Interviewer: The target is [acyl-carrier-protein] S-malonyltransferase.

Target sequence: MAAILGLSDEIIESSCSEIDGVVKPANYNCPGQLVISGEIKSVEKACEVLKEKGARRALILPVSGAFHSS

Starting minibinder: PRKYSKEEEEENREMMKDAKEIYKVILKRVEEKGKKSITKQDFKEMYEENREILEKNPAVYLFFMAMYNFLIKNQ

Modelled complex:
């Protein structure tokens, strides 16, 4: 999971669809604030792309460790 | 900016520290009650008890709501 702040939902959606592997919006809070989820490598790539497209924040959230015992 | 400044890196670290703290709060409640026994009221209580952290940073609030949707909507 990653939190994306300060980029339109449409840009986030289109950017996720262009990335190889599984990554997509998982939770919409309000315009410009949403969570993306998917395969770790794809989420990491999405964060890099979205920062380049002007996201104010693109941050990996600490969920995956607890659900995978690591 | 495509890269975070030193000041933004520090803010990101504090934000991630707060997100980990909120995650521990949620996990502790889940361990005490069980995933299928967690309710909307439990999330209301956790919000009230941690209001300052949750209202300070949108990313931490987003995380809290993502956990709410995951645990409540997937029952």
């Amino acid at each position: 999971m990653a939190a994306i702040l300060g980029l339109s939902d449409e840009i986030i959606e289109s950017s996720c669809s262009e990335i190889d592997g599984v990554v997509k919006p998982a939770n919409y809070n309000c315009p410009g604030q949403l969570v993306i989820s998917g395969e770790i490598k794809s989420v990491e790539k999405a964060c890099e792309v979205l920062k380049e497209k002007g996201a104010r924040r693109a941050l990996i959230l600490p969920v995956s460790g607890a659900f995978h015992s690591s | 900016p495509r890269k975070y400044s030193k000041e933004e890196e520090e803010e990101n670290r504090e934000m991630m520290k707060d997100a980990k703290e909120i995650y521990k709060v949620i996990l502790k409640r889940v361990e005490e009650k069980g995933k299928k026994s967690i309710t909307k009221q439990d999330f209301k209580e956790m919000y009230e008890e941690n209001r300052e952290i949750l209202e300070k940073n949108p990313a931490v609030y987003l995380f809290f709501m993502a956990m709410y949707n995951f645990l409540i909507k997937n029952q």

Designer: Every structure and every effect on binding here is computed from a model of the interface, not measured.

Interviewer: Is predicted binding preserved, improved or reduced when the binder's Tyr4 changes to Phe?

Designer: Reduced, the model predicts. From its loop, Tyr4 rests against target Lys51, Arg57 and Leu59 and hydrogen bonds to the target backbone at Ala58. With Phe, no reliable pose emerges. Only the hydroxyl is removed, so that bond probably anchors the loop. The starting design remains the incumbent, our best so far.

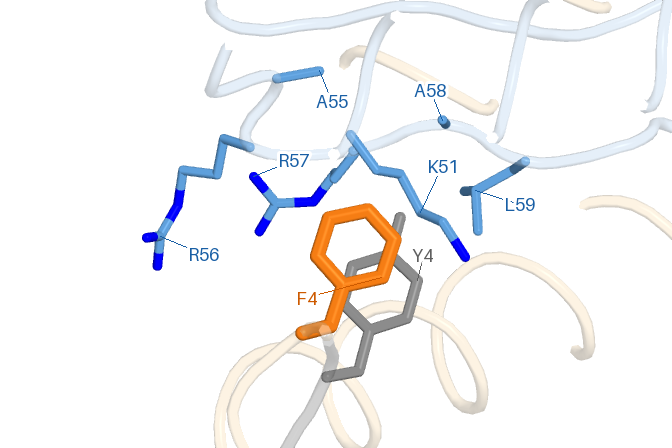
Tyr4 to Phe near target Lys51, Arg57, Ala58 and Leu59, with the old side chain gray, the new one orange and target residues blue. In every panel, a dashed line is a polar contact in that particular model; some don't hold up in repeat predictions, and the text doesn't count them.

Interviewer: Were the binder to carry Leu62 to Met and Phe70 to Glu, how would it fare?

Designer: Likely better, so both carry forward. On helix 3, Met62 keeps leucine's contacts with target Asn29, Gln33, Leu34 and Val35, and adds Ala3 and Leu5. Glu70 only grazes target Met1 and Phe67, the latter of which Phe70 lay against. The flexible methionine may fit this strand surface better, but neither substitution is tested alone.

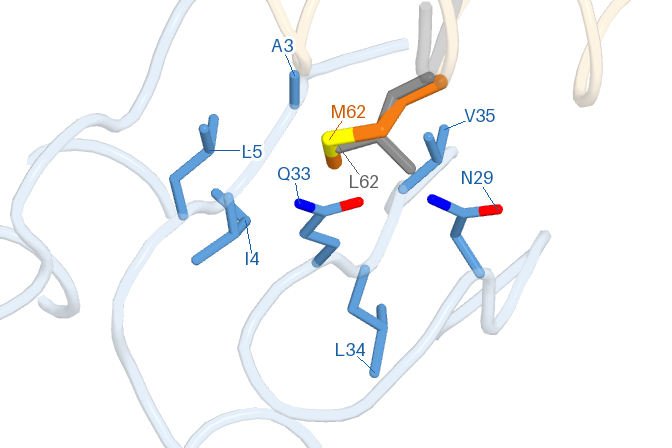
Leu62 to Met among target Ala3, Leu5, Asn29, Gln33, Leu34 and Val35.

Interviewer: Is the variant with Arg2 to Met and Glu8 to Gly worth synthesizing, judging by its predicted binding?

Designer: No, it is predicted to bind far worse. Binder Arg2 hydrogen bonds with target Lys51, Ala55 and Arg56, while Glu8 on helix 1 forms a salt bridge with target Arg57. The variant has no convincing placement. Losing those polar side chains could explain it, and glycine may also loosen the helix.

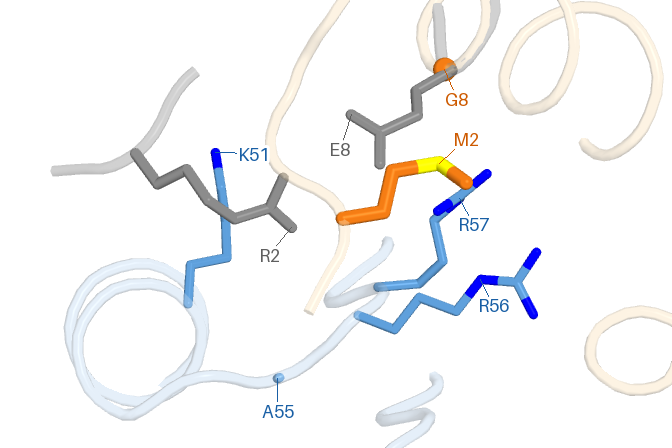
Arg2 to Met and Glu8 to Gly, overlaid on the incumbent's pose near target Lys51, Ala55, Arg56 and Arg57.

Interviewer: Do Lys20 to Arg and Ile72 to Leu compromise recognition?

Designer: No, predicted recognition improves, and this becomes the incumbent. Arg20 on helix 1 meets target Pro62 as lysine did, and neither residue at binder position 72 steadily touches the target. Elsewhere, binder Ala66 gains target Asn27 and binder Met67 gains target Met1. The substituted residues' own contacts don't explain the improvement.

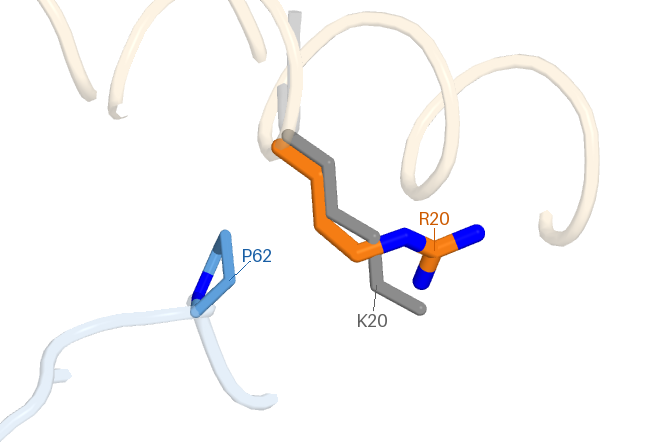
Lys20 to Arg beside target Pro62.

Interviewer: How does Asn12 to Asp with Phe63 to Trp stack up against the incumbent?

Designer: Far behind it in predicted binding, with no dependable pose. Binder Asn12 hydrogen bonds to target Arg57 and touches Leu59; binder Phe63 nestles against target Met1, Leu61, Pro62 and Val63. Aspartate lacks the amide's hydrogen bond donor and tryptophan may be too bulky, so either could be responsible.

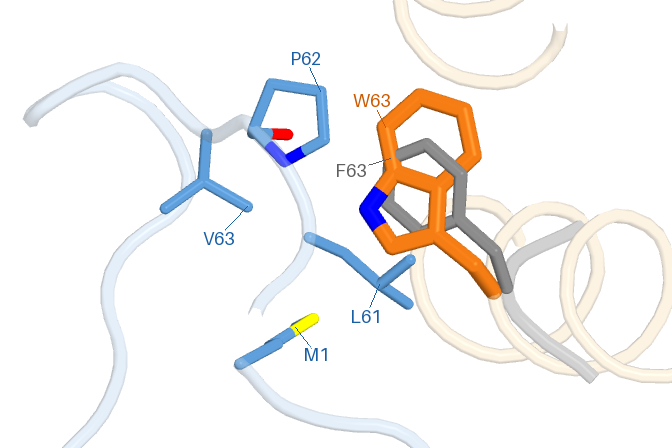
Phe63 to Trp near target Met1, Leu61, Pro62 and Val63.

Interviewer: Would you keep Asn12 to Leu or drop it?

Designer: Drop it; predicted binding suffers badly, and the model cannot settle on a pose. Leucine is about asparagine's size and might suit target Leu59, but its side chain cannot hydrogen bond to target Arg57. This position seems to need the polar amide.

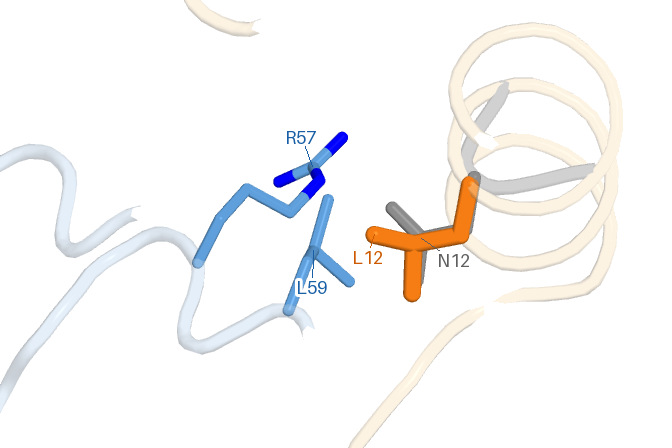
Asn12 to Leu, overlaid on the incumbent's pose beside target Arg57 and Leu59.

Interviewer: Does Pro1 to Ser preserve, improve or reduce predicted binding?

Designer: It improves predicted binding, so serine stays. Proline at the binder's tip makes no lasting contact, whereas Ser1 hydrogen bonds to target Glu48. A small donor plausibly suits that carboxylate.

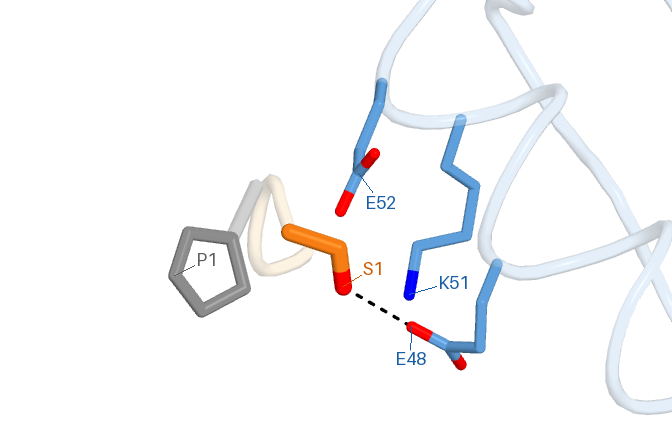
Pro1 to Ser near target Glu48, Lys51 and Glu52.

Interviewer: How would the binder fare with Glu11 to Tyr and Met15 to Ser?

Designer: Likely far worse than the incumbent, and its placement becomes uncertain. On helix 1, Glu11 forms a salt bridge with target Arg57 and Met15 covers target Leu59. Tyrosine lacks the charge and serine the nonpolar reach, so both losses may matter.

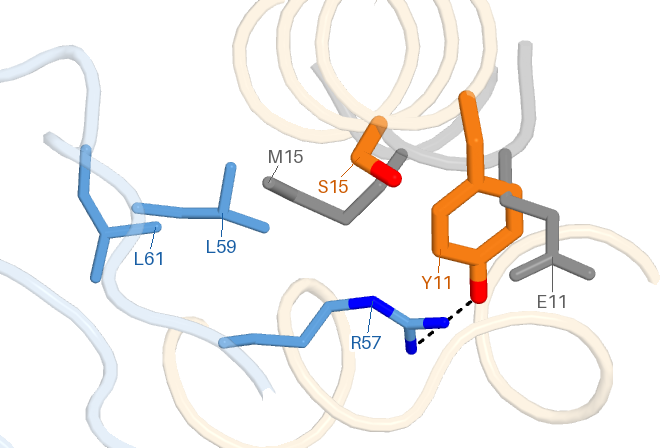
Glu11 to Tyr and Met15 to Ser near target Arg57, Leu59 and Leu61.

Interviewer: Is Tyr61 to His with Met62 to Trp worth making?

Designer: No, binding is predicted to be much worse, with no credible pose. Binder Tyr61 only brushes target Asn29, but Met62 fits against target Ala3, Leu5, Gln33, Leu34 and Val35. I suspect the rigid indole crowds that site, though histidine may contribute.

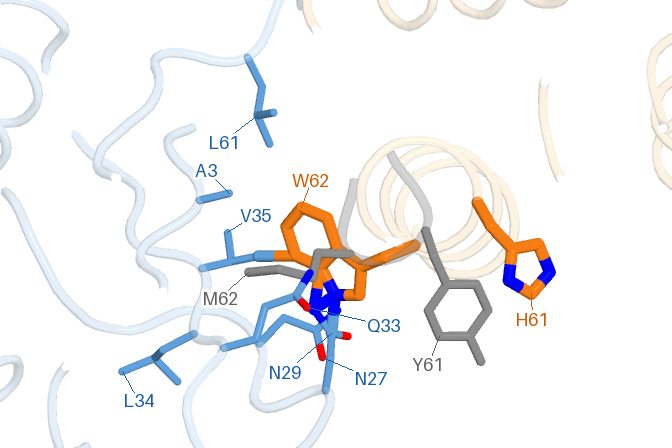
Met62 to Trp and Tyr61 to His near target Ala3, Asn29, Gln33, Leu34 and Val35.

Interviewer: Does Phe63 to Tyr compromise recognition?

Designer: Yes, in the prediction it does. Tyr63 retains target Met1, Leu61 and Pro62 and adds a hydrogen bond to the Pro62 backbone, but loses Val63. Binder Tyr23 also loses target Val63 and its bond to the Ser64 backbone, although binder Ile26 and Val30 gain target Phe67. Accommodating the hydroxyl may cost more than its bond repays, so we keep phenylalanine.

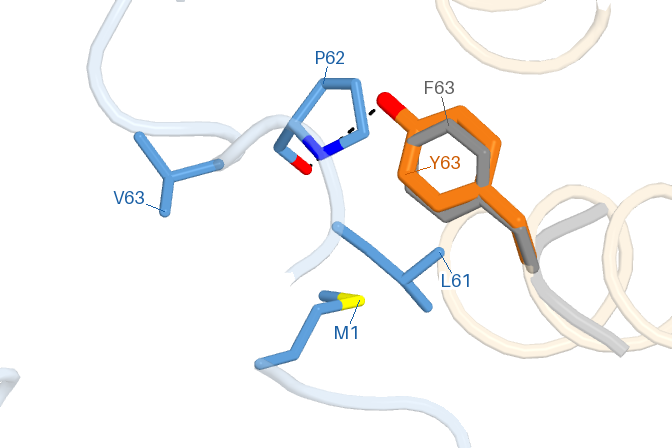
Phe63 to Tyr among target Met1, Leu61, Pro62 and Val63.

Interviewer: Where does Ser1 to His with Met67 to Tyr stand against the incumbent?

Designer: Behind it, by prediction. His1 gives up the bond to target Glu48 and only skims Lys51 and Glu52. Tyr67 keeps target Met1 and Phe67 and adds Leu61. Other contacts shift both ways: binder Phe63 gains target Ala2 and Ala3 but, like binder Ala19, leaves target Pro62. The lost bond or the larger ring could be the cost.

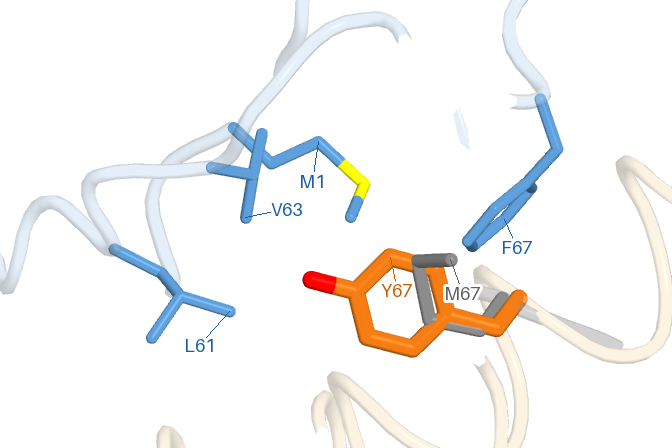
Met67 to Tyr near target Met1, Leu61, Val63 and Phe67.

Interviewer: Keep or drop Glu8 to Lys with Glu70 to Gln?

Designer: Drop it; predicted binding falls sharply and no pose is trustworthy. Binder Glu70 lies against target Met1 and Phe67, where glutamine is a mild change. Lys8 replaces the salt bridge to target Arg57 with a like charge, making it the likelier culprit.

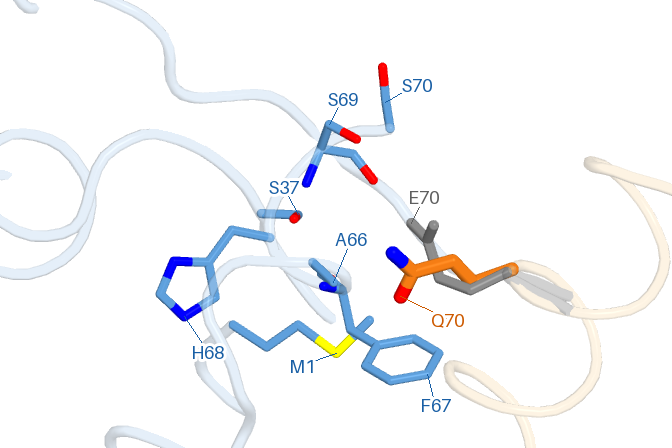
Glu70 to Gln, overlaid on the incumbent's pose near target Met1, Phe67 and Ser69.

Interviewer: What happens to binding with Glu70 to Lys?

Designer: It is predicted to be preserved, and the incumbent stays. Lys70 touches target Met1 and Phe67 just as glutamate does. Charge seems unimportant here, which strengthens the suspicion of Lys8 in the previous variant.

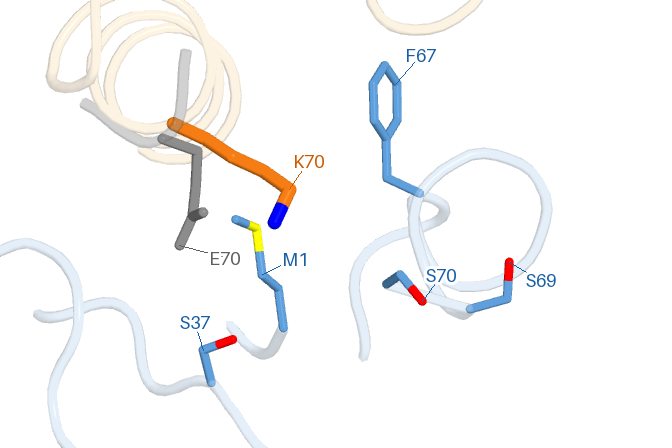
Glu70 to Lys near target Met1, Phe67 and Ser69.

Interviewer: Were the binder to carry Met65 to Lys and Glu70 to Tyr, how would it do?

Designer: Likely on par, so neither is adopted. Met65 on helix 3 hardly reaches target Asn27, while Lys65 hydrogen bonds to target Asn29. Tyr70 loses target Met1 and only grazes Phe67, and binder Arg2 loses its bonds to the backbone of target Ala55 and Arg56. Gains and losses may cancel.

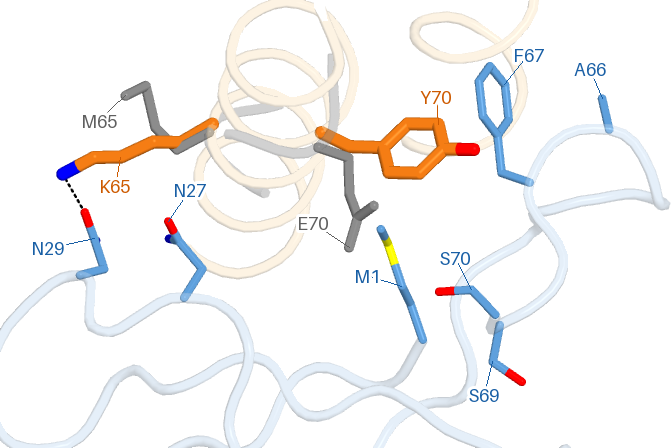
Glu70 to Tyr and Met65 to Lys near target Met1, Asn27, Asn29 and Phe67.

Interviewer: Is Ala66 to Ile with Glu70 to Tyr worth synthesizing?

Designer: No, it is expected to bind far worse; the model finds no firm pose. Binder Ala66 sits against target Met1 and Val35, where a branched side chain may not fit. Tyr70 was tolerated alongside Lys65, which points to isoleucine without proving it.

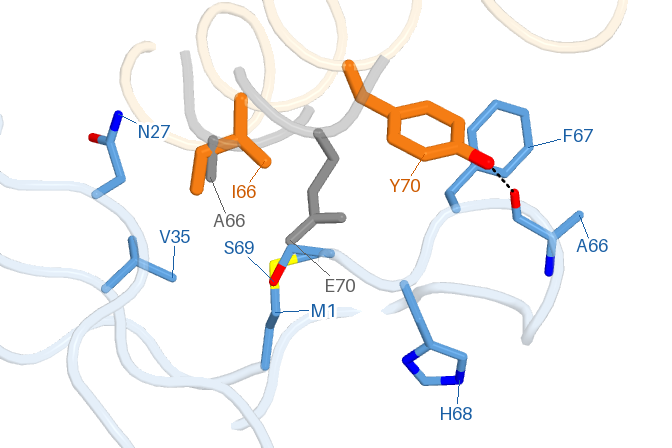
Ala66 to Ile and Glu70 to Tyr near target Met1, Val35 and Phe67.

Interviewer: Does Ala59 to Ile compromise recognition?

Designer: No, predicted recognition improves, giving a new incumbent. On helix 3, alanine scarcely reaches target Ala3, Leu5 and Leu61, while isoleucine presses against target Ala3 and Leu59. Binder Met16 replaces Met15 against target Leu59, and binder Pro58 gains target Leu5, though Arg2 loses a bond to target Arg56. This alanine apparently had nonpolar space to fill.

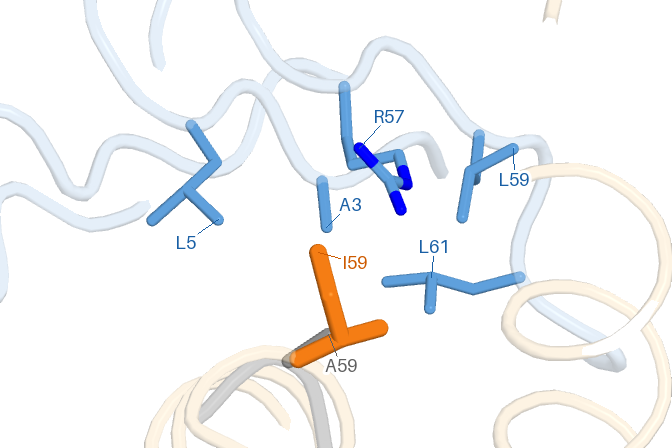
Ala59 to Ile among target Ala3, Leu5, Leu59 and Leu61.

Interviewer: How does Met15 to Ile with Pro58 to Ala stack up?

Designer: Ahead in predicted binding, so both are kept. Ile15, like methionine, only brushes target Arg57 and Leu59. Binder Ala58 loses proline's contact with target Leu5 and just reaches Gln33. Elsewhere, binder Met16 and Ala19 gain target Leu61 and Ile26 gains target Phe67, while Arg2, Tyr4 and Glu8 each give up some contact. The helices may settle differently, but the cause is unclear.

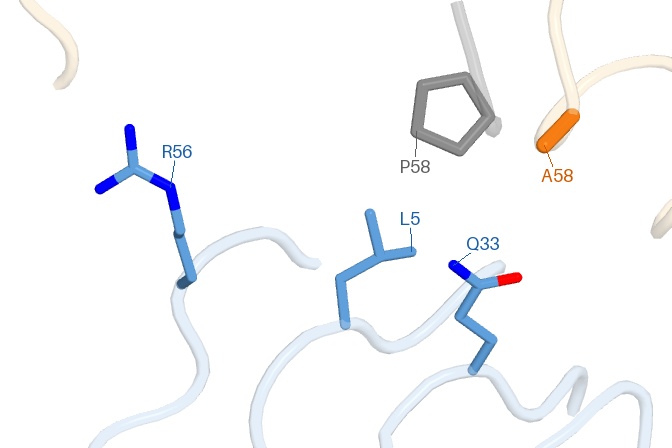
Pro58 to Ala near target Leu5, Gln33 and Arg56.

Interviewer: Which design is best overall?

Designer: That variant, which has a confidently modelled interface and is predicted to bind far better than the start. It carries Ser1, Ile15, Arg20, Ala58, Ile59, Met62, Glu70 and Leu72.

Final sequence: SRKYSKEEEEENREIMKDAREIYKVILKRVEEKGKKSITKQDFKEMYEENREILEKNAIVYMFFMAMYNELLKNQ

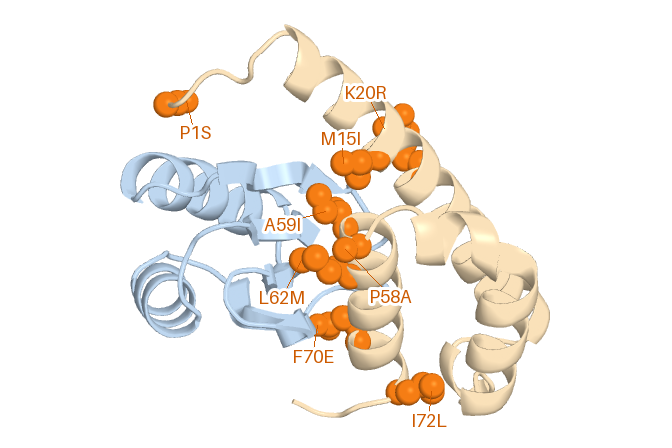
The whole final complex, with the target pale blue, the binder pale orange and side chains that differ from the start as orange spheres.

Interviewer: What does this target want from a binder?

Designer: The predictions favor polar partners around target Arg56, Arg57 and Ala58: the hydroxyl of binder Tyr4, the amide of Asn12 and, on evidence from paired substitutions, acids at 8 and 11. These acids end up bridging target Arg56 and Arg57 respectively. Ser1 is also favored, though its bond to target Glu48 is absent from the final model.

Against the target's nonpolar strands, they favor closely fitted side chains on binder helix 3: Ile59, Met62, Phe63 and a small Ala66. Binder Met16 and Ala19 cover target Leu61, while Tyr23, Ile26, Met67 and Leu71 surround target Phe67. Binder position 70 appears tolerant.

They argue against removing the polar anchors, placing positive charge at binder position 8, or adding a hydroxyl at 63. Extra bulk at 62, 63, 66 or 67 also looks risky, although those larger residues mostly came paired with other substitutions.